The target, a neutrophil gelatinase-associated lipocalin-like protein from Laurasiatheria: MEFQGKWYILGLAGKEIHKEKHSQLKMYTMTYELNEDNSYNVTFVLPWIQRCDHWITTFIPSFQPGQFNLGNIERYPGIQSYTVQVVATDYNQVAMIFFKKAYKNQEFFMVTLYGRTKELTQELKENFISFAKSLGLTDDHIIFPIPNDECIYK

The starting design, a 67-residue minibinder: DVIIDLNDPNFKEKTKKRIKEMLKEEGLDFDDFGLDDSDFDDFDFSGMTIPELALFLFWFYNILSSQ

In silico complex, binder last:
Amino acid sequence: MEFQGKWYILGLAGKEIHKEKHSQLKMYTMTYELNEDNSYNVTFVLPWIQRCDHWITTFIPSFQPGQFNLGNIERYPGIQSYTVQVVATDYNQVAMIFFKKAYKNQEFFMVTLYGRTKELTQELKENFISFAKSLGLTDDHIIFPIPNDECIYK
Amino acid sequence: DVIIDLNDPNFKEKTKKRIKEMLKEEGLDFDDFGLDDSDFDDFDFSGMTIPELALFLFWFYNILSSQ
Repeated sequence: MEFQGKWYILGLAGKEIHKEKHSQLKMYTMTYELNEDNSYNVTFVLPWIQRCDHWITTFIPSFQPGQFNLGNIERYPGIQSYTVQVVATDYNQVAMIFFKKAYKNQEFFMVTLYGRTKELTQELKENFISFAKSLGLTDDHIIFPIPNDECIYK
Repeated sequence: DVIIDLNDPNFKEKTKKRIKEMLKEEGLDFDDFGLDDSDFDDFDFSGMTIPELALFLFWFYNILSSQ
């Protein structure tokens, strides 16, 4: 699968998002590196005023195609499951990713729109909004991180 | 730039330390807003999804710098 490499986060949606609070979120990246055992080493890079901090983790493939689980879940008290599902992708330009966790008997989800470039077309934006609304989200639960030139070298 | 491994048993303390360093570089301090280390320790980093963690990290910066 051509999922490896860098993805820019073009959109975020979820009930934890409040556009008034989170409208200034800077566009960040996720990089996926496939291991020989079919797990992914995953790095997300957050731009913070001329700094490029890296957070790394591991996603373990599940039996369901395009679904992964967080590695070492036992280190997180209260977590009952943590899944990442590729909902849709055209393989080399965009992907829509569903993050879900079950924590202390409650389920939470967030949806992200990945792009291979920082460009968010009106068509992609409208498709993402439509999908988020089909999950019961409103416009206030949907944001589009601000493109920036930070962390380009990385 | 730092690297924080979410599989590291100390990732919470390393993330906290990094957030404090970044705020200090902007001339900001938790104490100026009535926050301290115990307020930060009330945040539950355990089991945050990656998008949740990104929101949290940027939320702290936005609140302290935009008010």

The binder's N-terminal strand paired with the target strand carrying His54 and Ile56, and its first helix lay beside target Trp48 and Asp53. Its third helix rested on a largely hydrophobic target surface that included Phe44, Trp55 and Met110. All structures and binding effects described here were predicted by computation, not measured. Mutations always refer to the binder, and the incumbent is the best design so far.

## Trial 1: along the third helix

Ile50Asp, Phe58Gln and Asn62Tyr came together. Ile50 had packed against target Met30, Phe44 and Phe59, and Phe58 against target Leu25, Lys26 and Leu46; Asn62 had grazed target Lys21 and Gln24.

The set was computed to be neutral, and the start remained the incumbent. Asp50 and Gln58 packed only against target Phe44 and Leu25, respectively, while Tyr62 met target Gln24, perhaps offsetting the losses.

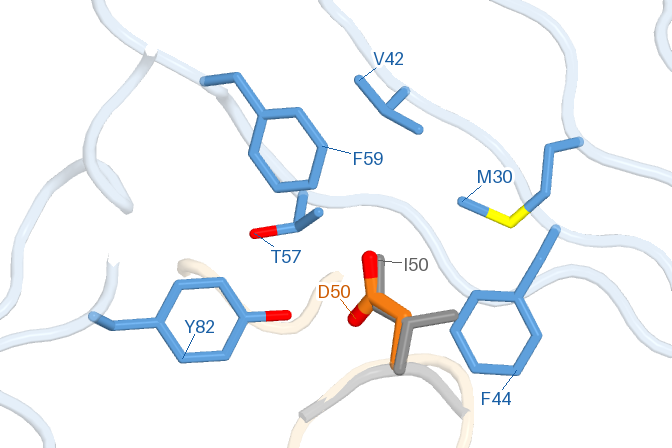
Ile50Asp near target Met30, Phe44 and Phe59, with the old side chain gray, the new one orange and target residues blue. Only one of the repeated predictions is pictured each time, with dashes for its possible hydrogen bonds; the text follows the consensus of the predictions, so the two can differ.

## Trial 2: four scattered positions

Phe58Gln and Asn62Tyr returned with Leu6Arg and Phe40Leu. Loop residue Leu6 had touched target Trp55 and Thr57; Phe40, in the second helix, had no steady target contact.

Computed to be favorable, this design became the incumbent. Arg6 lay against target Thr57 and Leu70. Gln58 retained all three of phenylalanine's partners and hydrogen-bonded to the target Lys26 backbone, a plausible gain, though no mutation was isolated.

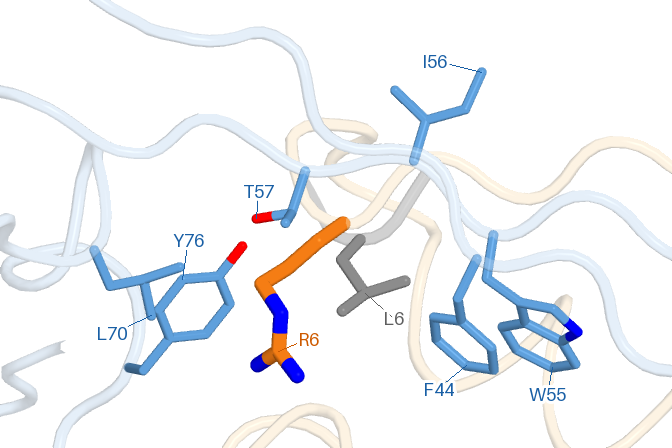
Leu6Arg near target Trp55, Thr57 and Leu70.

## Trial 3: strand and loop

This trial combined Ile3Leu, Ile4Ser and Met48Gly. Ile3 had touched target Ile56, Ile4 had paired with the target strand and covered its Trp55, and Met48 had made only glancing contacts.

The computed effect was strongly unfavorable, with no reliable pose. Serine may have weakened strand packing, or glycine loosened the loop.

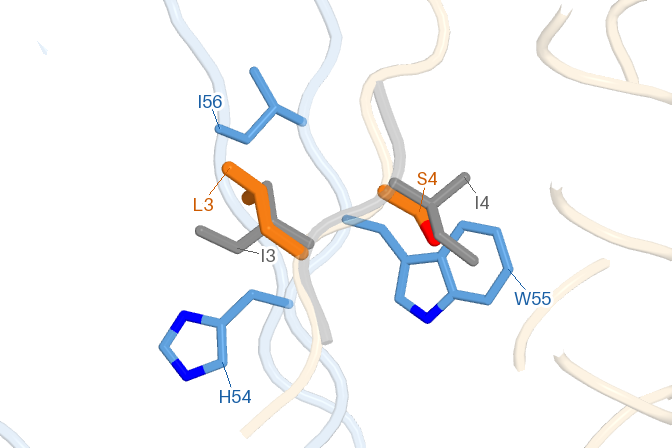
Ile4Ser and Ile3Leu beside target His54, Trp55 and Ile56.

## Trial 4: position 51

Pro51Ala replaced a third-helix proline nestled against target Phe99, Met110 and Thr112.

It was computed to be unfavorable. Alanine reached only target Met110, and binder Thr49 and Glu52 also lost packing. The proline ring probably filled space that a methyl group could not.

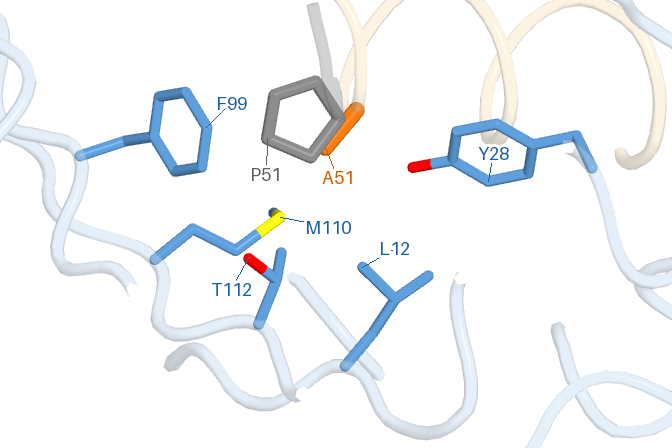
Pro51Ala near target Phe99, Met110 and Thr112.

## Trial 5: the N-terminal region and position 57

The mutations were Asp1Thr, Asp5Ile, Pro9Asp and Leu57Phe. Asp1 had hydrogen-bonded to target Cys52 and Tyr153, Asp5 had touched target Ile56, Pro9 had grazed target Arg75, and Leu57 had contacted target Leu46 and Trp55.

Together they were computed to be unfavorable. Asp9 gained a salt bridge to target Arg75 and Phe57 reached target Trp48, but the lost hydrogen bonds at position 1 and weaker contact at position 5 may have mattered more.

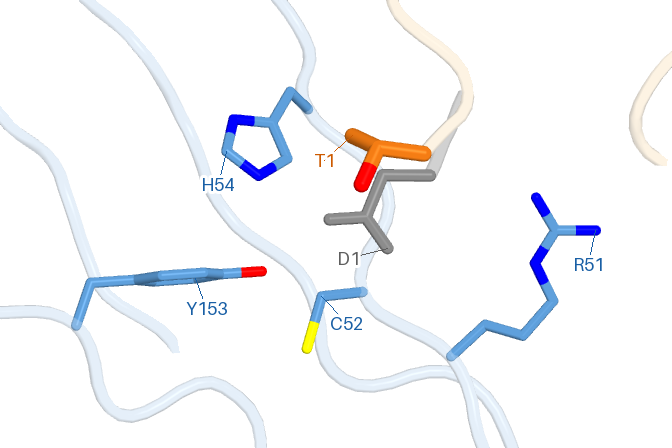
Asp1Thr near target Cys52, His54 and Tyr153.

## Trial 6: three aliphatic residues

Val2Tyr accompanied Ile50Leu and Leu53Trp. Val2 had paired with the backbone of target His54, while Ile50 and Leu53 both touched target Phe44, among other residues.

The computed result was unfavorable and the pose uncertain. Larger or differently branched side chains may have fitted poorly despite being hydrophobic.

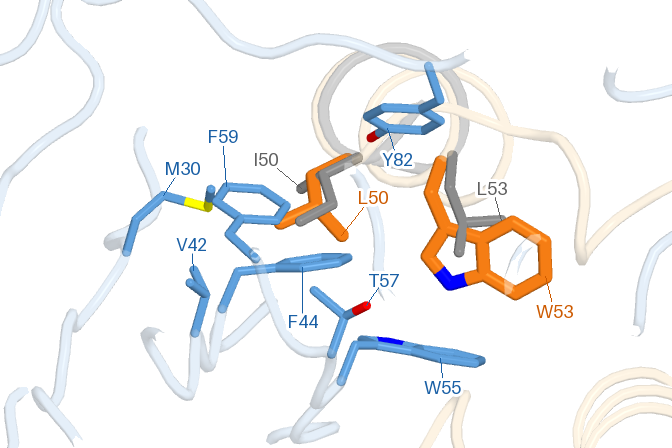
Ile50Leu and Leu53Trp near target Phe44, Trp55 and Phe59.

## Trial 7: positions 8, 55 and 59

Next came Asp8Ile, Leu55Glu and Trp59Ala. Asp8 had brushed target Arg75, Leu55 had rested against target His22 and Leu25, and Trp59 against target Lys21 and His22.

This was computed to be strongly unfavorable, and the binder could not be placed reliably. Charging one hydrophobic contact while truncating another was a plausible cause.

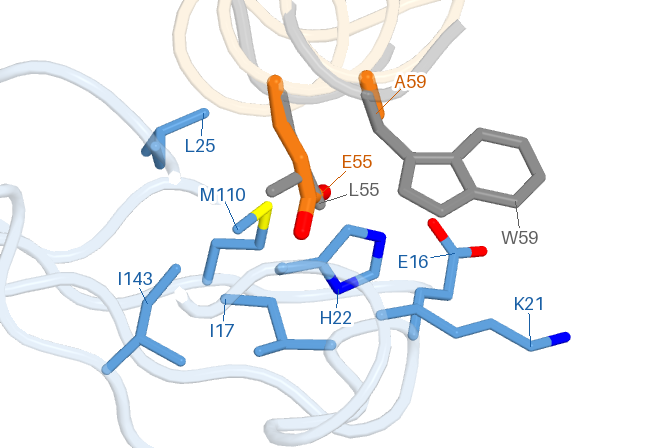
Leu55Glu and Trp59Ala near target Lys21, His22 and Leu25.

## Trial 8: position 5

Asp5Leu changed a strand residue lying against target Ile56.

The computed effect was neutral, so the incumbent stayed. Leucine kept that contact, while binder Asp1 and Asn7 lost hydrogen bonds. The charge seemed dispensable.

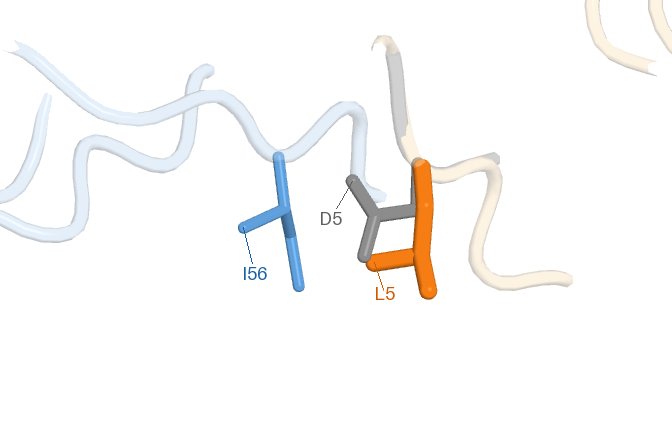
Asp5Leu beside target Ile56.

## Trial 9: two threonines and two reversions

Thr15Val and Thr49Ser joined Gln58Phe and Tyr62Asn. Thr15 had touched target Trp55, and Thr49 target Tyr82, Phe99 and Lys101. Gln58 had hydrogen-bonded to target Lys26, and Tyr62 had contacted target Gln24.

The combination was computed to be unfavorable. Val15 kept its contact, but Ser49 retained only target Tyr82 and Phe58 lacked glutamine's hydrogen bond. Either loss could have contributed.

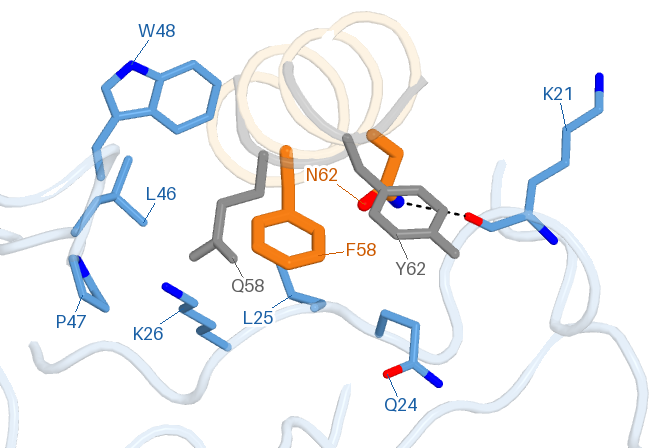
Gln58Phe and Tyr62Asn near target Lys21, Gln24 and Lys26.

## Trial 10: the terminus and third helix

Asp1Ile, Leu55Ala, Leu57Asp and Gln58Val were combined. Asp1 and Gln58 had hydrogen-bonded to the target backbone; Leu55 had touched target His22 and Leu25, and Leu57 target Leu46 and Trp55.

A strongly unfavorable effect was computed, without a dependable pose. A carboxylate facing hydrophobic residues was probably costly, as the removal of hydrogen-bonding groups may have been.

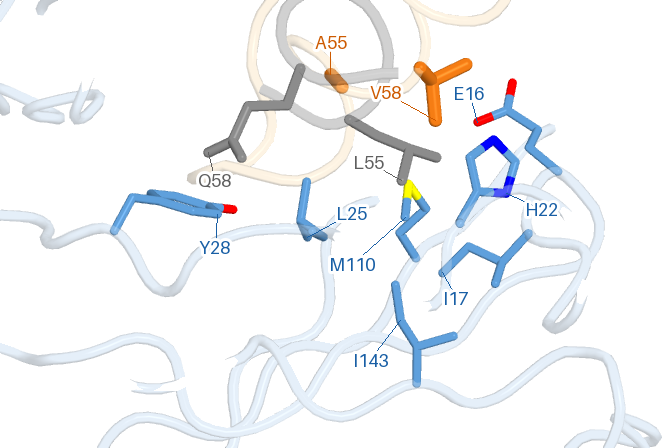
Gln58Val and Leu55Ala, laid onto the earlier design's pose, near target His22, Leu25 and Tyr28.

## Trial 11: a loop and two helices

This variant carried Pro9Glu, Met22Phe, Ile50Gly and Gln58His. Pro9 had skimmed target Arg75 and Met22 had touched target Trp48; Ile50 sat against target Phe44, and Gln58 against target Lys26.

It was computed to be unfavorable, and its contacts were uncertain. Glycine may have left a cavity or destabilized the helix.

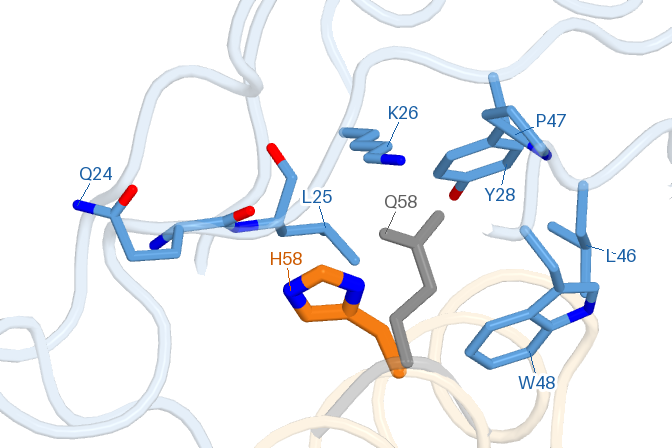
Gln58His near target Leu25, Lys26 and Leu46.

## Trial 12: position 3

Ile3Leu, now alone, altered a strand contact with target Ile56.

Essentially no change was computed, and the incumbent stood, although leucine also reached target His54. This pointed to Ile4Ser, Met48Gly or the combination as the problem in trial 3.

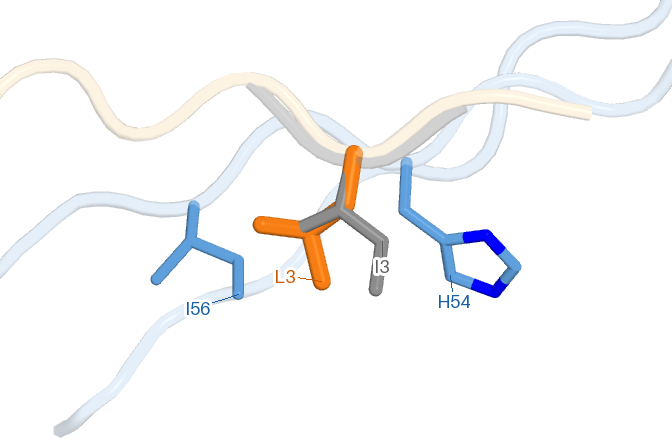
Ile3Leu beside target His54 and Ile56.

## Trial 13: positions 18, 46, 48 and 54

Arg18Val came with Ser46Arg, Met48Val and Ala54Leu. Arg18 had formed a salt bridge with target Asp53, Ser46 had touched target Tyr76, Met48 had grazed target Tyr82 and Lys101, and Ala54 had met target Tyr28 and Phe44.

The set was computed to be unfavorable, and no clear pose emerged. Losing the salt bridge and crowding position 54 were possible reasons.

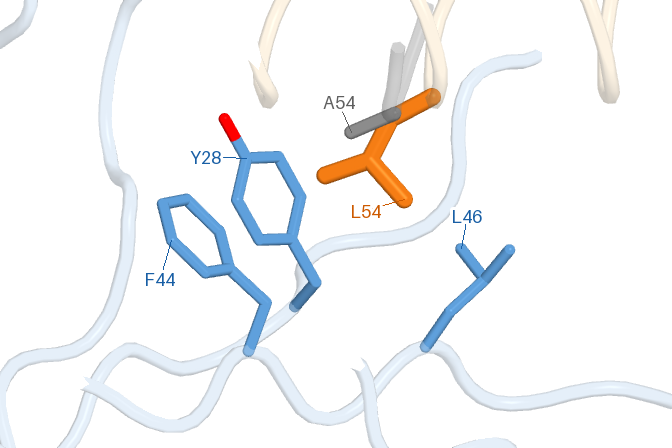
Ala54Leu near target Tyr28, Phe44 and Leu46.

## Trial 14: position 22

Met22Ile changed a first-helix contact with target Trp48.

The mutation was computed to be neutral and was not kept. Isoleucine preserved that contact and added target Arg51, suggesting that either hydrophobic shape sufficed.

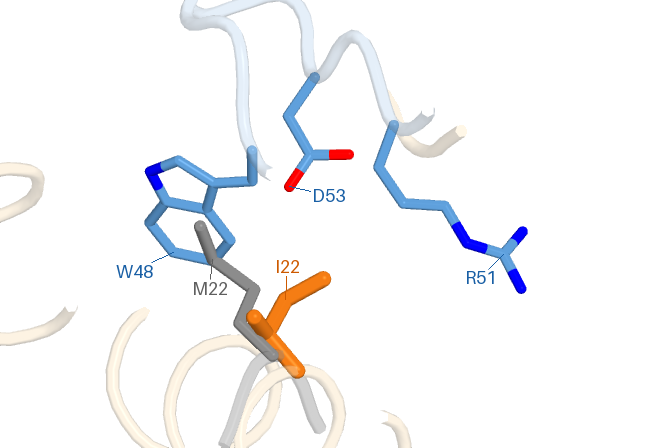
Met22Ile near target Trp48 and Arg51.

## Trial 15: position 59

Trp59Tyr exchanged the third-helix aromatic resting against target Lys21 and His22.

The computed effect was favorable, making this the incumbent. Tyrosine touched the same residues, so the contacts did not clearly explain the gain; the smaller ring may have fitted more easily.

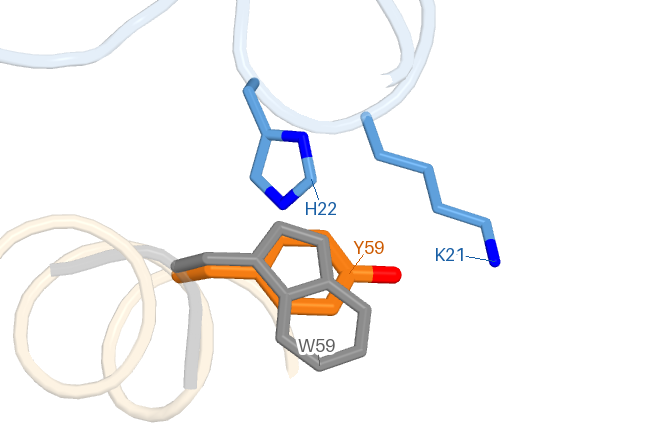
Trp59Tyr beside target Lys21 and His22.

## Trial 16: across the interface

Asp1Phe, Arg18Val, Ala54Glu and Tyr59Gln were tried together. The old residues had engaged, respectively, target Cys52, Asp53, Tyr28 and the Lys21–His22 pair.

The outcome was computed to be strongly unfavorable. All four replacements still touched the target, but Phe1 lacked the hydrogen bond to target Cys52, Val18 lacked the salt bridge, and Glu54 put a charge against target Tyr28 and Leu46. Any of these could have hurt.

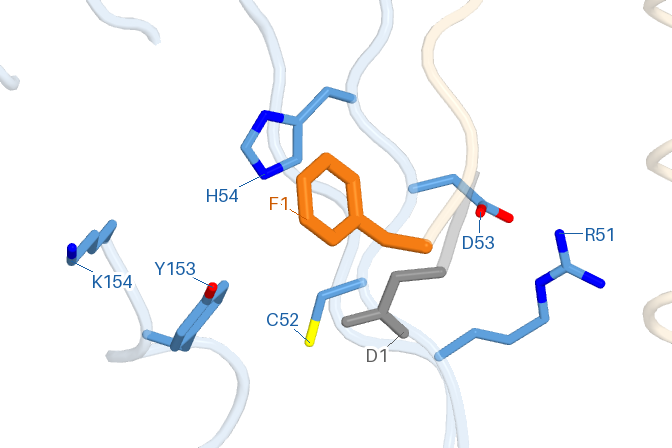
Asp1Phe near target Cys52, Asp53 and His54.

## Trial 17: position 50

Ile50Asp, by itself, replaced the side chain packed against target Met30, Phe44 and Phe59.

It was computed to be unfavorable. The pose shifted, with Asp50 touching target Trp55 and forming a salt bridge with target Arg75, while binder Asp1 lost its hold on target Cys52. In this background, the hydrophobic pocket apparently accommodated the charge poorly.

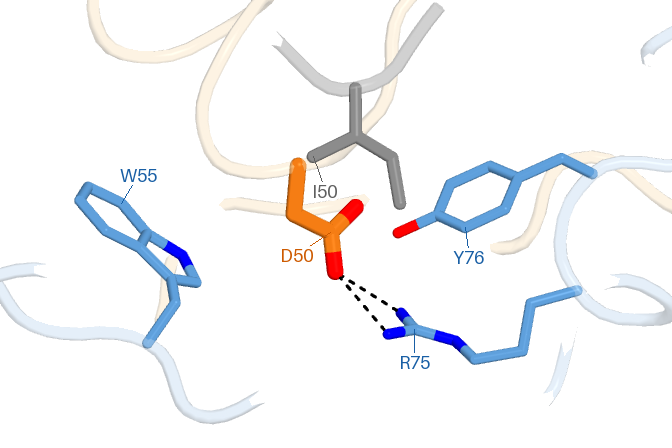
Ile50Asp near target Trp55, Arg75 and Tyr76, with the old binder laid onto the new pose.

## Trial 18: positions 26, 46 and 50

Glu26Leu and Ser46Leu accompanied Ile50Asp. Glu26, in the first helix, had touched target Ile49, loop residue Ser46 had met target Tyr76, and Ile50 had occupied the pocket by target Phe44.

The trio was computed to be strongly favorable and became the incumbent. Binder Leu26 packed against target Trp48, and binder Leu46 against target Tyr76. Asp50 stayed by target Phe44 and hydrogen-bonded to target Thr57 and Tyr82. The leucines may have steadied a pose in which those hydroxyls satisfied the carboxylate, though neither leucine was tested alone.

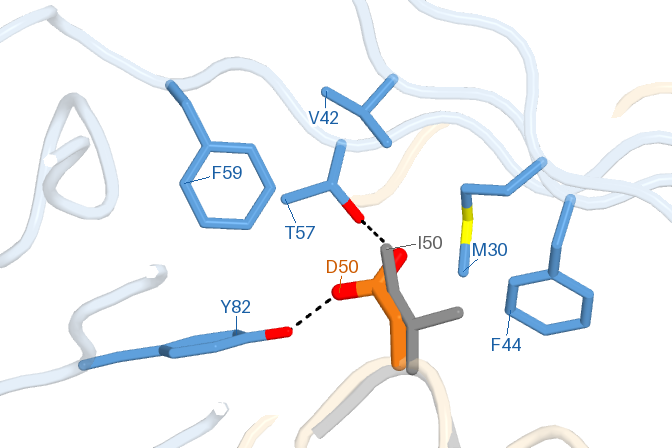
Ile50Asp near target Phe44, Thr57 and Tyr82.

## The resulting design

The best design came from trial 18, with a confidently modelled interface and predicted binding far better than the start's. It carried Leu6Arg, Glu26Leu, Phe40Leu, Ser46Leu, Ile50Asp, Phe58Gln, Trp59Tyr and Asn62Tyr.

Its sequence: DVIIDRNDPNFKEKTKKRIKEMLKELGLDFDDFGLDDSDLDDFDFLGMTDPELALFLQYFYYILSSQ

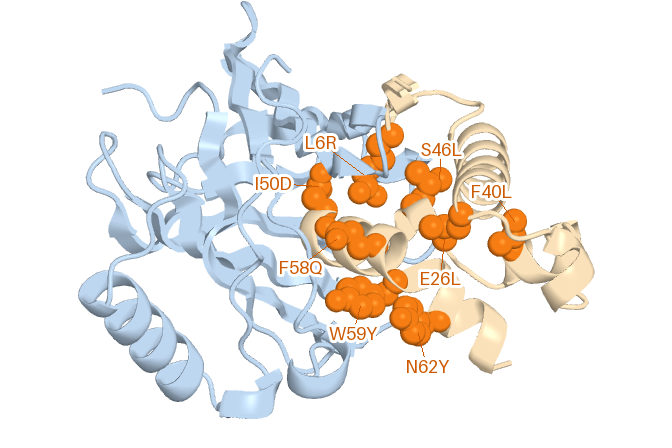
The final complex, with the target pale blue, the binder pale orange and side chains differing from the start as orange spheres.

## What this target wanted

The predictions favored a binder strand paired with target His54 and Ile56, with Ile4 covering target Trp55, supported by a hydrogen-bonding Asp1 and a positive Arg18 opposite target Asp53. Hydrophobic side chains suited binder positions 22 and 26, by target Trp48, and position 46, by target Tyr76.

In the binder's third helix, they favored Pro51, a small Ala54, leucines at 53, 55 and 57, and Gln58 and Tyr59, which both packed and hydrogen-bonded to the target backbone in the final model. Of these helix preferences, only Pro51 and Tyr59 were tested singly. Position 50 depended on context: isoleucine beat aspartate in a direct swap, yet aspartate belonged to the best combination, alongside leucines at 26 and 46.

The predictions argued against shrinking Pro51 and, on evidence from combined mutations only, against acidic residues at binder positions 54, 55 and 57, truncating hydrophobic contacts, or giving up the polar interactions of Asp1 and Arg18.